The binder covered a patch of strands and loops on a DUF6273 domain-containing protein from a Clostridiaceae bacterium, where aromatic rings lay among serines, glycines and charged side chains.

Target sequence: MIKKVGHYVSFGKYEQDNNTSNGKEKIEWLVLEVKDGKALVISKYALDCKPYNTSSTNVTWETCSLRNWLNNDFINSAFSATEKTMIPSVKVSADKNPDYSTSSGKATQDRLFLLSVKEMNKYLSSNSKRRCKSTDYAVANGAKGNYCSWWLRSPGAYQSYATEVFSTGEIYTKGGGVGAIGAVRPAMWISLA

Starting minibinder, 63 residues: MRFFPEDASDEEVLEGYEIYLEASKFLKKNPPLSPLSQRADRIGREFLDSDKRERAEALRRRR

Modelled complex:
Amino acid sequence: MIKKVGHYVSFGKYEQDNNTSNGKEKIEWLVLEVKDGKALVISKYALDCKPYNTSSTNVTWETCSLRNWLNNDFINSAFSATEKTMIPSVKVSADKNPDYSTSSGKATQDRLFLLSVKEMNKYLSSNSKRRCKSTDYAVANGAKGNYCSWWLRSPGAYQSYATEVFSTGEIYTKGGGVGAIGAVRPAMWISLA
Amino acid sequence: MRFFPEDASDEEVLEGYEIYLEASKFLKKNPPLSPLSQRADRIGREFLDSDKRERAEALRRRR
């Protein structure tokens, strides 16, 4: 597996073409950082479309349903038992919204997570780098075709909002209501050894 | 349901822009805590998250 920043690697499988012609397709991941024998990656495409939380209520990344789904349903659907041994549980910081004073909650321990606004500015520093296309499966679940808007883990302008990236690649710090659907672009650290 | 269809005519784009402006004025006074203000918020967000914003502004400036 190539572990160079800016390169793509294949790891895991997920339904992407949304047809009945046999199974899941390999997931492509963009390498964002290589550190301490691990690679931080984010999916090339938005893989699904989900609400940030199953109800429109005050949440943080720590308490939202999307975090639970990523670390239970998604991880078990996308990765084999062997592949899951390569996905460590890591500390995920409760990074603040740079424009609003809403609570980010507590840091978490996650195998799968979303990038924060801070991490977007660090790793994907221009609109063109942040734009993301949806898979056909994500579109079937409500994402925009072609380029989509997608969730970040940072809170939005209100405690019942979460930040997102627009289809243009712009970071929208006001965010969207957590009960609305948005495309999902998972991130994780992969152990290299 | 999308508010701004991809094949919108110039007239439809300008109309959507006016609706966006009205929603924005409403939201300045009404945080999205009610169904009405939440709908206005979704409309504004959909306009901002579209390729119609620059087109609408350009069409308006041609006058």

All structures and binding effects described here were computed, and only experiments could confirm them.

The binder's second helix supplied most of the starting interface. Its D41 met target Y161 and K174, R45 and L48 lay against target F166, and D49 reached target K144, S149 and S167. Outside that helix, binder R2, P32 and R53 also touched the target.

The first mutant, R2E with D49L, was predicted to leave the binder less able to bind the target. No reliable pose emerged. Binder R2 had rested against target K144, while D49 had formed a salt bridge with that lysine and hydrogen bonds with S149 and S167. Leucine cannot make those side-chain bonds, a plausible cost, although R2E may have contributed.

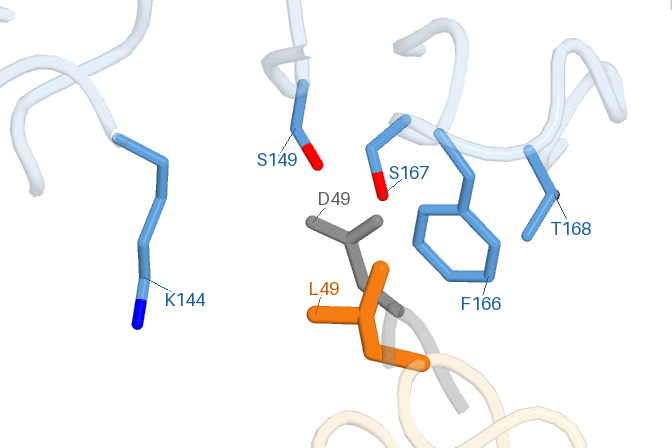
Binder edit D49L beside target K144, S149, F166 and S167, with the old side chain gray, the new one orange and target residues blue. Only one of the repeated predictions is pictured each time, with dashes for its possible hydrogen bonds; some don't hold up in repeat predictions, and the text doesn't count them.

Introduced into the starting binder, R2L and D41G were a predicted setback for binding. Binder D41 had hydrogen-bonded to target Y161 and paired with K174. Glycine removed the carboxylate and may have loosened the helix, but the mutant could not be placed with confidence, and neither edit was tested alone.

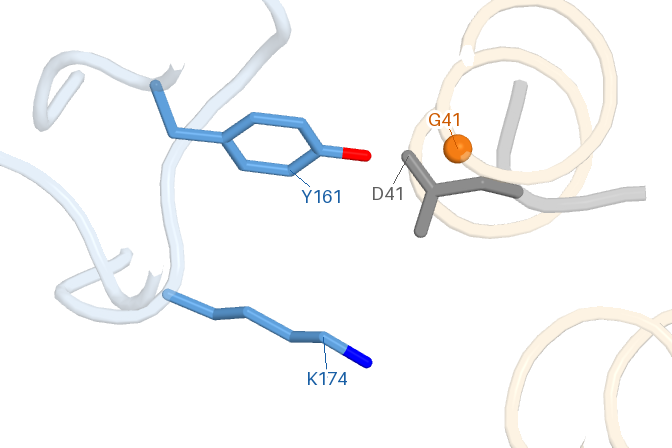
Binder edit D41G beside target Y161 and K174.

Due to R53G, the modelled interaction was undermined. The arginine, in the binder's third helix, had formed a salt bridge with target E170. Glycine offered neither a charge nor much support for a helix, and the pose became uncertain.

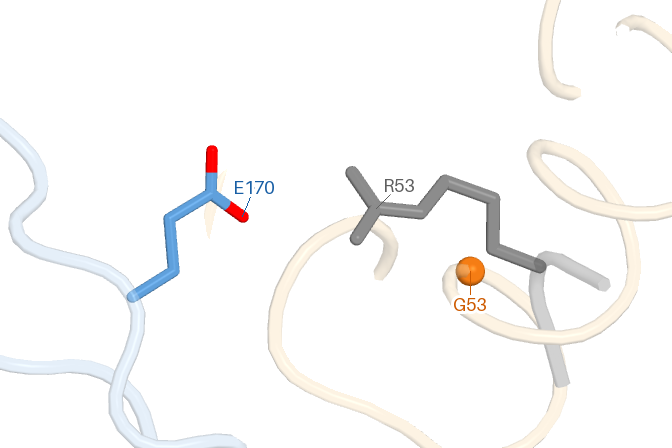
Binder edit R53G beside target E170.

The R53K mutant was expected to be better able to bind the target. Lysine made no lasting contact, so the bridge to target E170 appeared dispensable, and glycine had perhaps failed by weakening the helix. Nearby, binder D51 settled against target T168, and a backbone hydrogen bond from binder D49 switched from target K144 to S167. This became the best design so far.

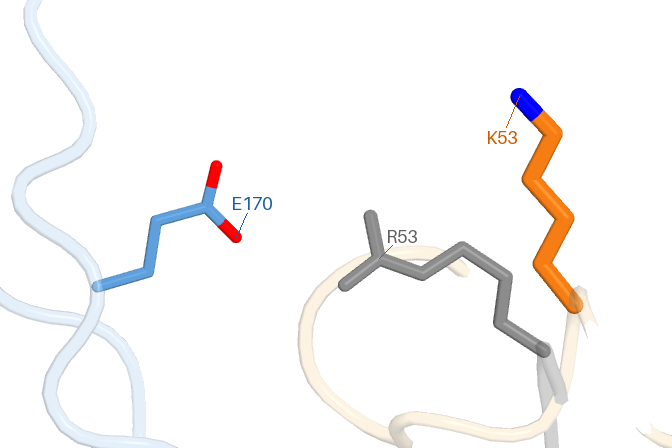
Binder edit R53K beside target E170.

Added to that design, F4Y and R45F were a computed improvement for binding, and both were carried forward. Binder Y4, like F4, had no stable partner on the target. Position 45 gave up a hydrogen bond to target S149 and a salt bridge to E164, and its new ring lay against both residues as well as F166 and Y172. Binder R42 took over the pairing with target E164 and touched A180, while binder Q38 met target Y161. An aromatic ring probably suited these aromatic neighbours, though its effect was not isolated.

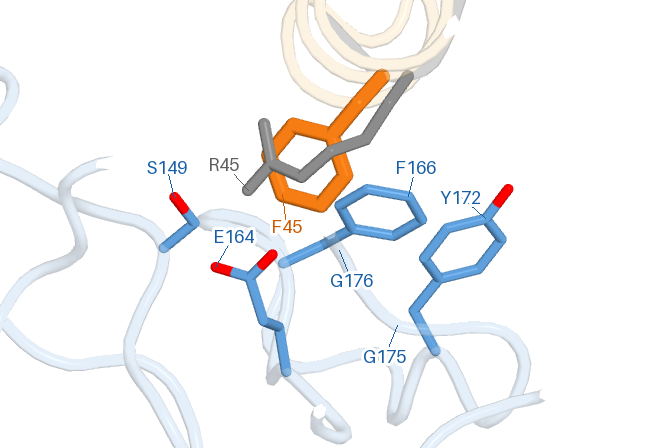
Binder edit R45F among target S149, E164, F166 and Y172.

With R39I and D51G, the predicted interaction was essentially undisturbed. Binder position 39 held no steady contact either way, and G51 only grazed target T168. A new salt bridge from binder E46 to target K144 may have offset contacts lost by binder Q38, R42 and the D49 backbone. The pair was not kept.

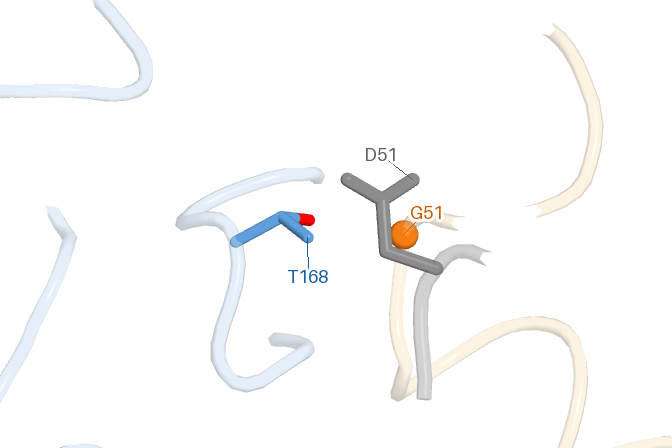
Binder edit D51G beside target T168.

The mutant bearing F3Y and P32M was predicted to be far less able to bind. Binder P32 had leaned on target Y158 and Y161, whereas methionine found no lasting contact, and the binder adopted a different pose. Losing a rigid proline against aromatic rings could have mattered, but so could F3Y, although neither side chain at position 3 steadily engaged the target.

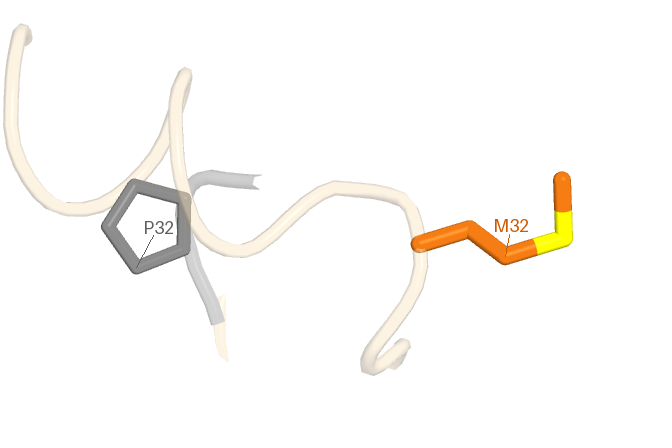
Binder edit P32M, with the old binder laid onto the new pose and no target residue near enough to draw.

Made alone in the best design so far, D49E was a setback for modelled binding. Glutamate kept the salt bridge to target K144 and side-chain hydrogen bonds to S167, but its own backbone no longer bonded to that serine. Binder Q38 also let go of target Y161, and binder R42 of target A180 and I181. The extra methylene seemingly shifted the helix, suggesting that reach mattered here as well as charge.

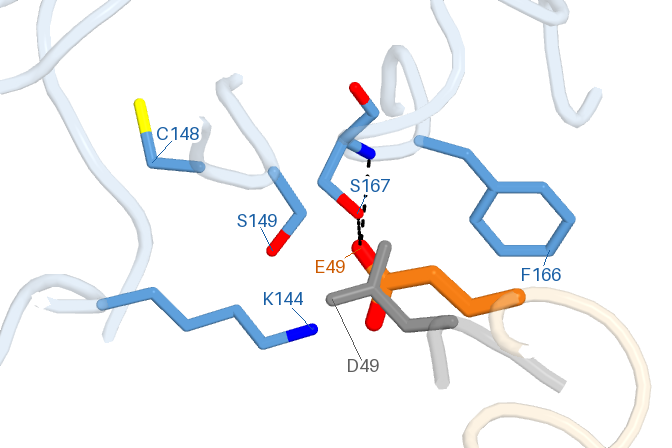
Binder edit D49E beside target K144, F166 and S167.

Through P5S, E22A, P32M and D51G together, the computed interaction was reinforced, giving a new best design so far. Binder positions 5 and 22 had no steady contacts before or after, M32 lost proline's hold on target Y158 and Y161, and G51 merely brushed target T168. Binder Q38 and R42 lost contacts too. In exchange, binder Y4 lay against target K144 and hydrogen-bonded to S167, and binder E46 paired with the same lysine. Those gains may have outweighed the losses. No single edit could be credited, but P32M was evidently tolerable in this company.

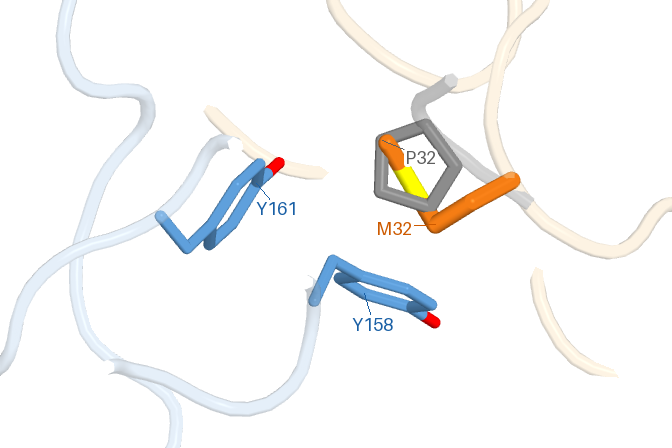
Binder edit P32M beside target Y158 and Y161.

The mutant combining E6D, F45W, L48S and D49T was expected to leave the binder far less able to bind. It had no dependable pose. Binder E6 had scarcely reached target N146, but F45, L48 and D49 had all gathered around target F166. Tryptophan may have been too bulky, serine too small and polar, and threonine a poor substitute for a carboxylate, though their shares could not be separated.

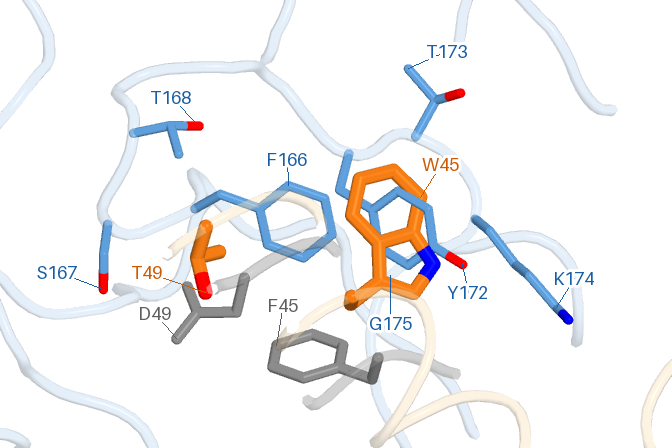
Binder edits F45W and D49T, laid onto the earlier pose, near target F166, S167 and Y172.

Introduced together, Y4G, E46M, L48W and D49S were a large predicted setback. The edits removed the binder's ring and charge beside target K144, enlarged the residue against target F166 and Y172, and shortened a hydrogen-bonding partner of target S167. With no trustworthy pose, any of these remained a possible cause.

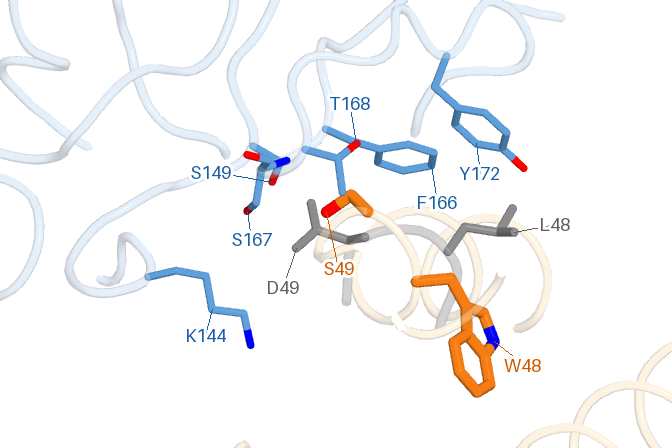
Binder edits D49S and L48W, laid onto the earlier pose, near target F166, S167 and Y172.

Owing to Y4F, M32Q, D41E and D49E, the modelled interaction was severely undermined, and the binder's placement was unresolved. Binder M32 had held no steady contact, but Y4 had hydrogen-bonded to target S167, and phenylalanine lacks its hydroxyl. Both aspartates kept their charge while growing longer. Since D49E had already hurt alone, several conservative edits may have added up to a substantial mismatch.

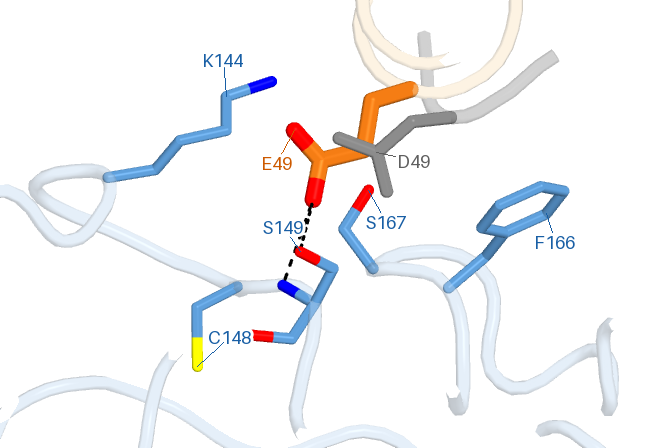
Binder edit D49E near target K144, S149, F166 and S167.

The R39I and G44A mutant was predicted to be better able to bind, and it became the best design so far. The contacts did not explain this, since neither binder position steadily touched the target before or after. Alanine favors a helix more than glycine does and may have steadied the second helix. R39I had earlier appeared in a neutral pair, which fitted that reading without proving it.

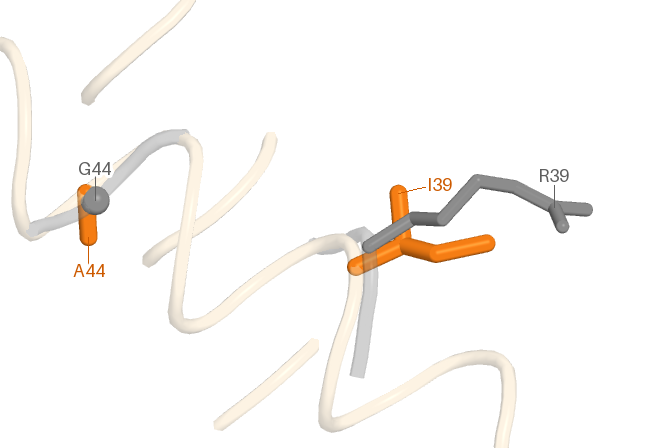
Binder edits R39I and G44A, with no target residue near enough to draw.

Introduced into this binder, L33A was a setback for predicted binding. The loop leucine had rested on target Y158 and Y161, and alanine kept neither contact. A methyl group was probably too short to cover those rings.

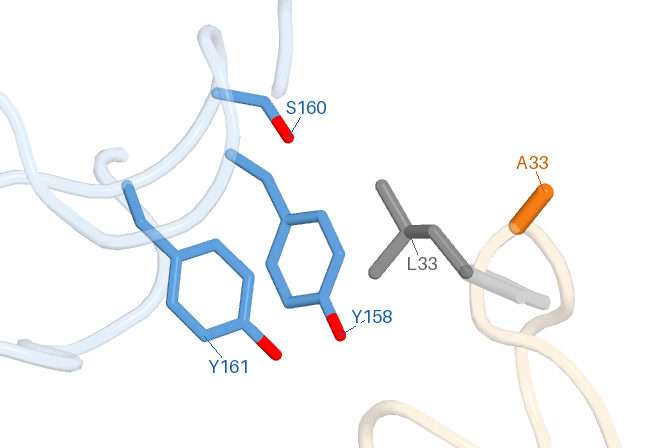
Binder edit L33A beside target Y158, S160 and Y161.

Due to D49M and G51Q, the computed interaction was greatly weakened, and no convincing pose was found. Methionine could not reproduce the hydrogen bonds from binder D49 to the side chain and backbone of target S167. Glutamine also added bulk where glycine had skimmed target T168, so both edits may have contributed.

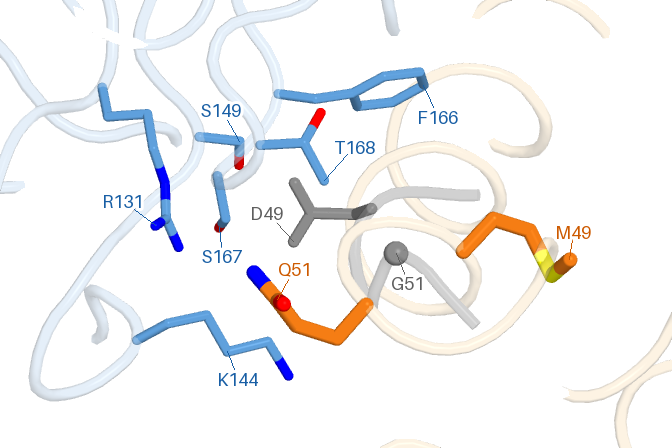
Binder edits D49M and G51Q, laid onto the earlier pose, near target F166, S167 and T168.

The mutant carrying R42M, F45H, L48Y and D49E was expected to be far less able to bind. Binder R42 had made only glancing contacts, whereas F45 and L48 had covered target F166 and Y172. More polar replacements may have suited that surface poorly and compounded the cost of D49E, but the pose was too uncertain to tell.

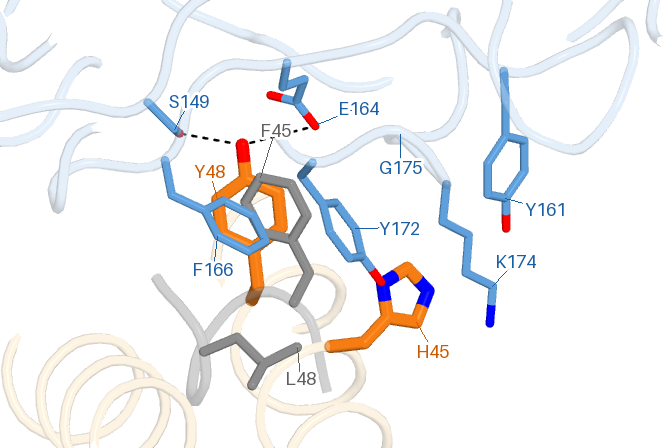
Binder edits F45H and L48Y near target E164, F166 and Y172.

The best design overall was therefore the one completed by R39I and G44A, which also carried F4Y, P5S, E22A, P32M, R45F, D51G and R53K. It was predicted to bind far better than the starting design, with a confidently modelled interface.

Final sequence: MRFYSEDASDEEVLEGYEIYLAASKFLKKNPMLSPLSQIADRIAFEFLDSGKKERAEALRRRR

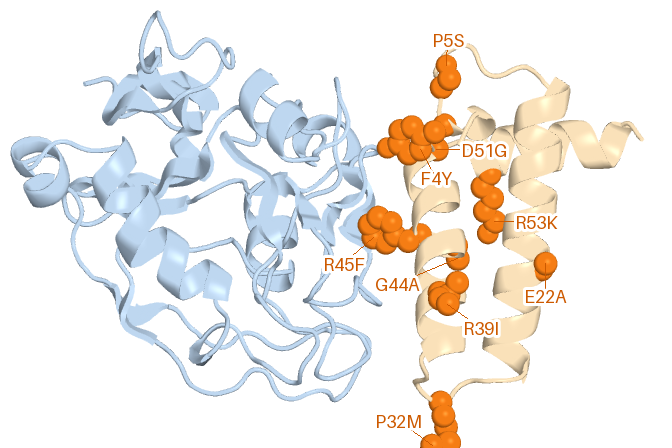
The whole final complex, with the target pale blue, the binder pale orange and side chains that differ from the start as orange spheres.

For this target, the predictions favored a helix with a nonpolar centre and acidic flanks. Binder F45 and L48 covered target F166 and Y172. A short carboxylate at binder position 49 bonded to target S167, another at position 41 engaged target Y161 and K174, and binder E46 paired with target K144. From the binder's loops, Y4 offered a ring and hydroxyl to target K144 and S167, while L33 laid a sizeable aliphatic side chain on target Y158 and Y161, supported by binder Q38 and the P31 backbone.

The predictions disfavored every mutant that replaced binder D49, even with glutamate, as well as trimming L33 and placing glycine at helical positions 41 or 53, the latter being best served by lysine. Bulkier or more polar replacements for F45 and L48 also fared poorly, although these were only tried alongside edits of D49.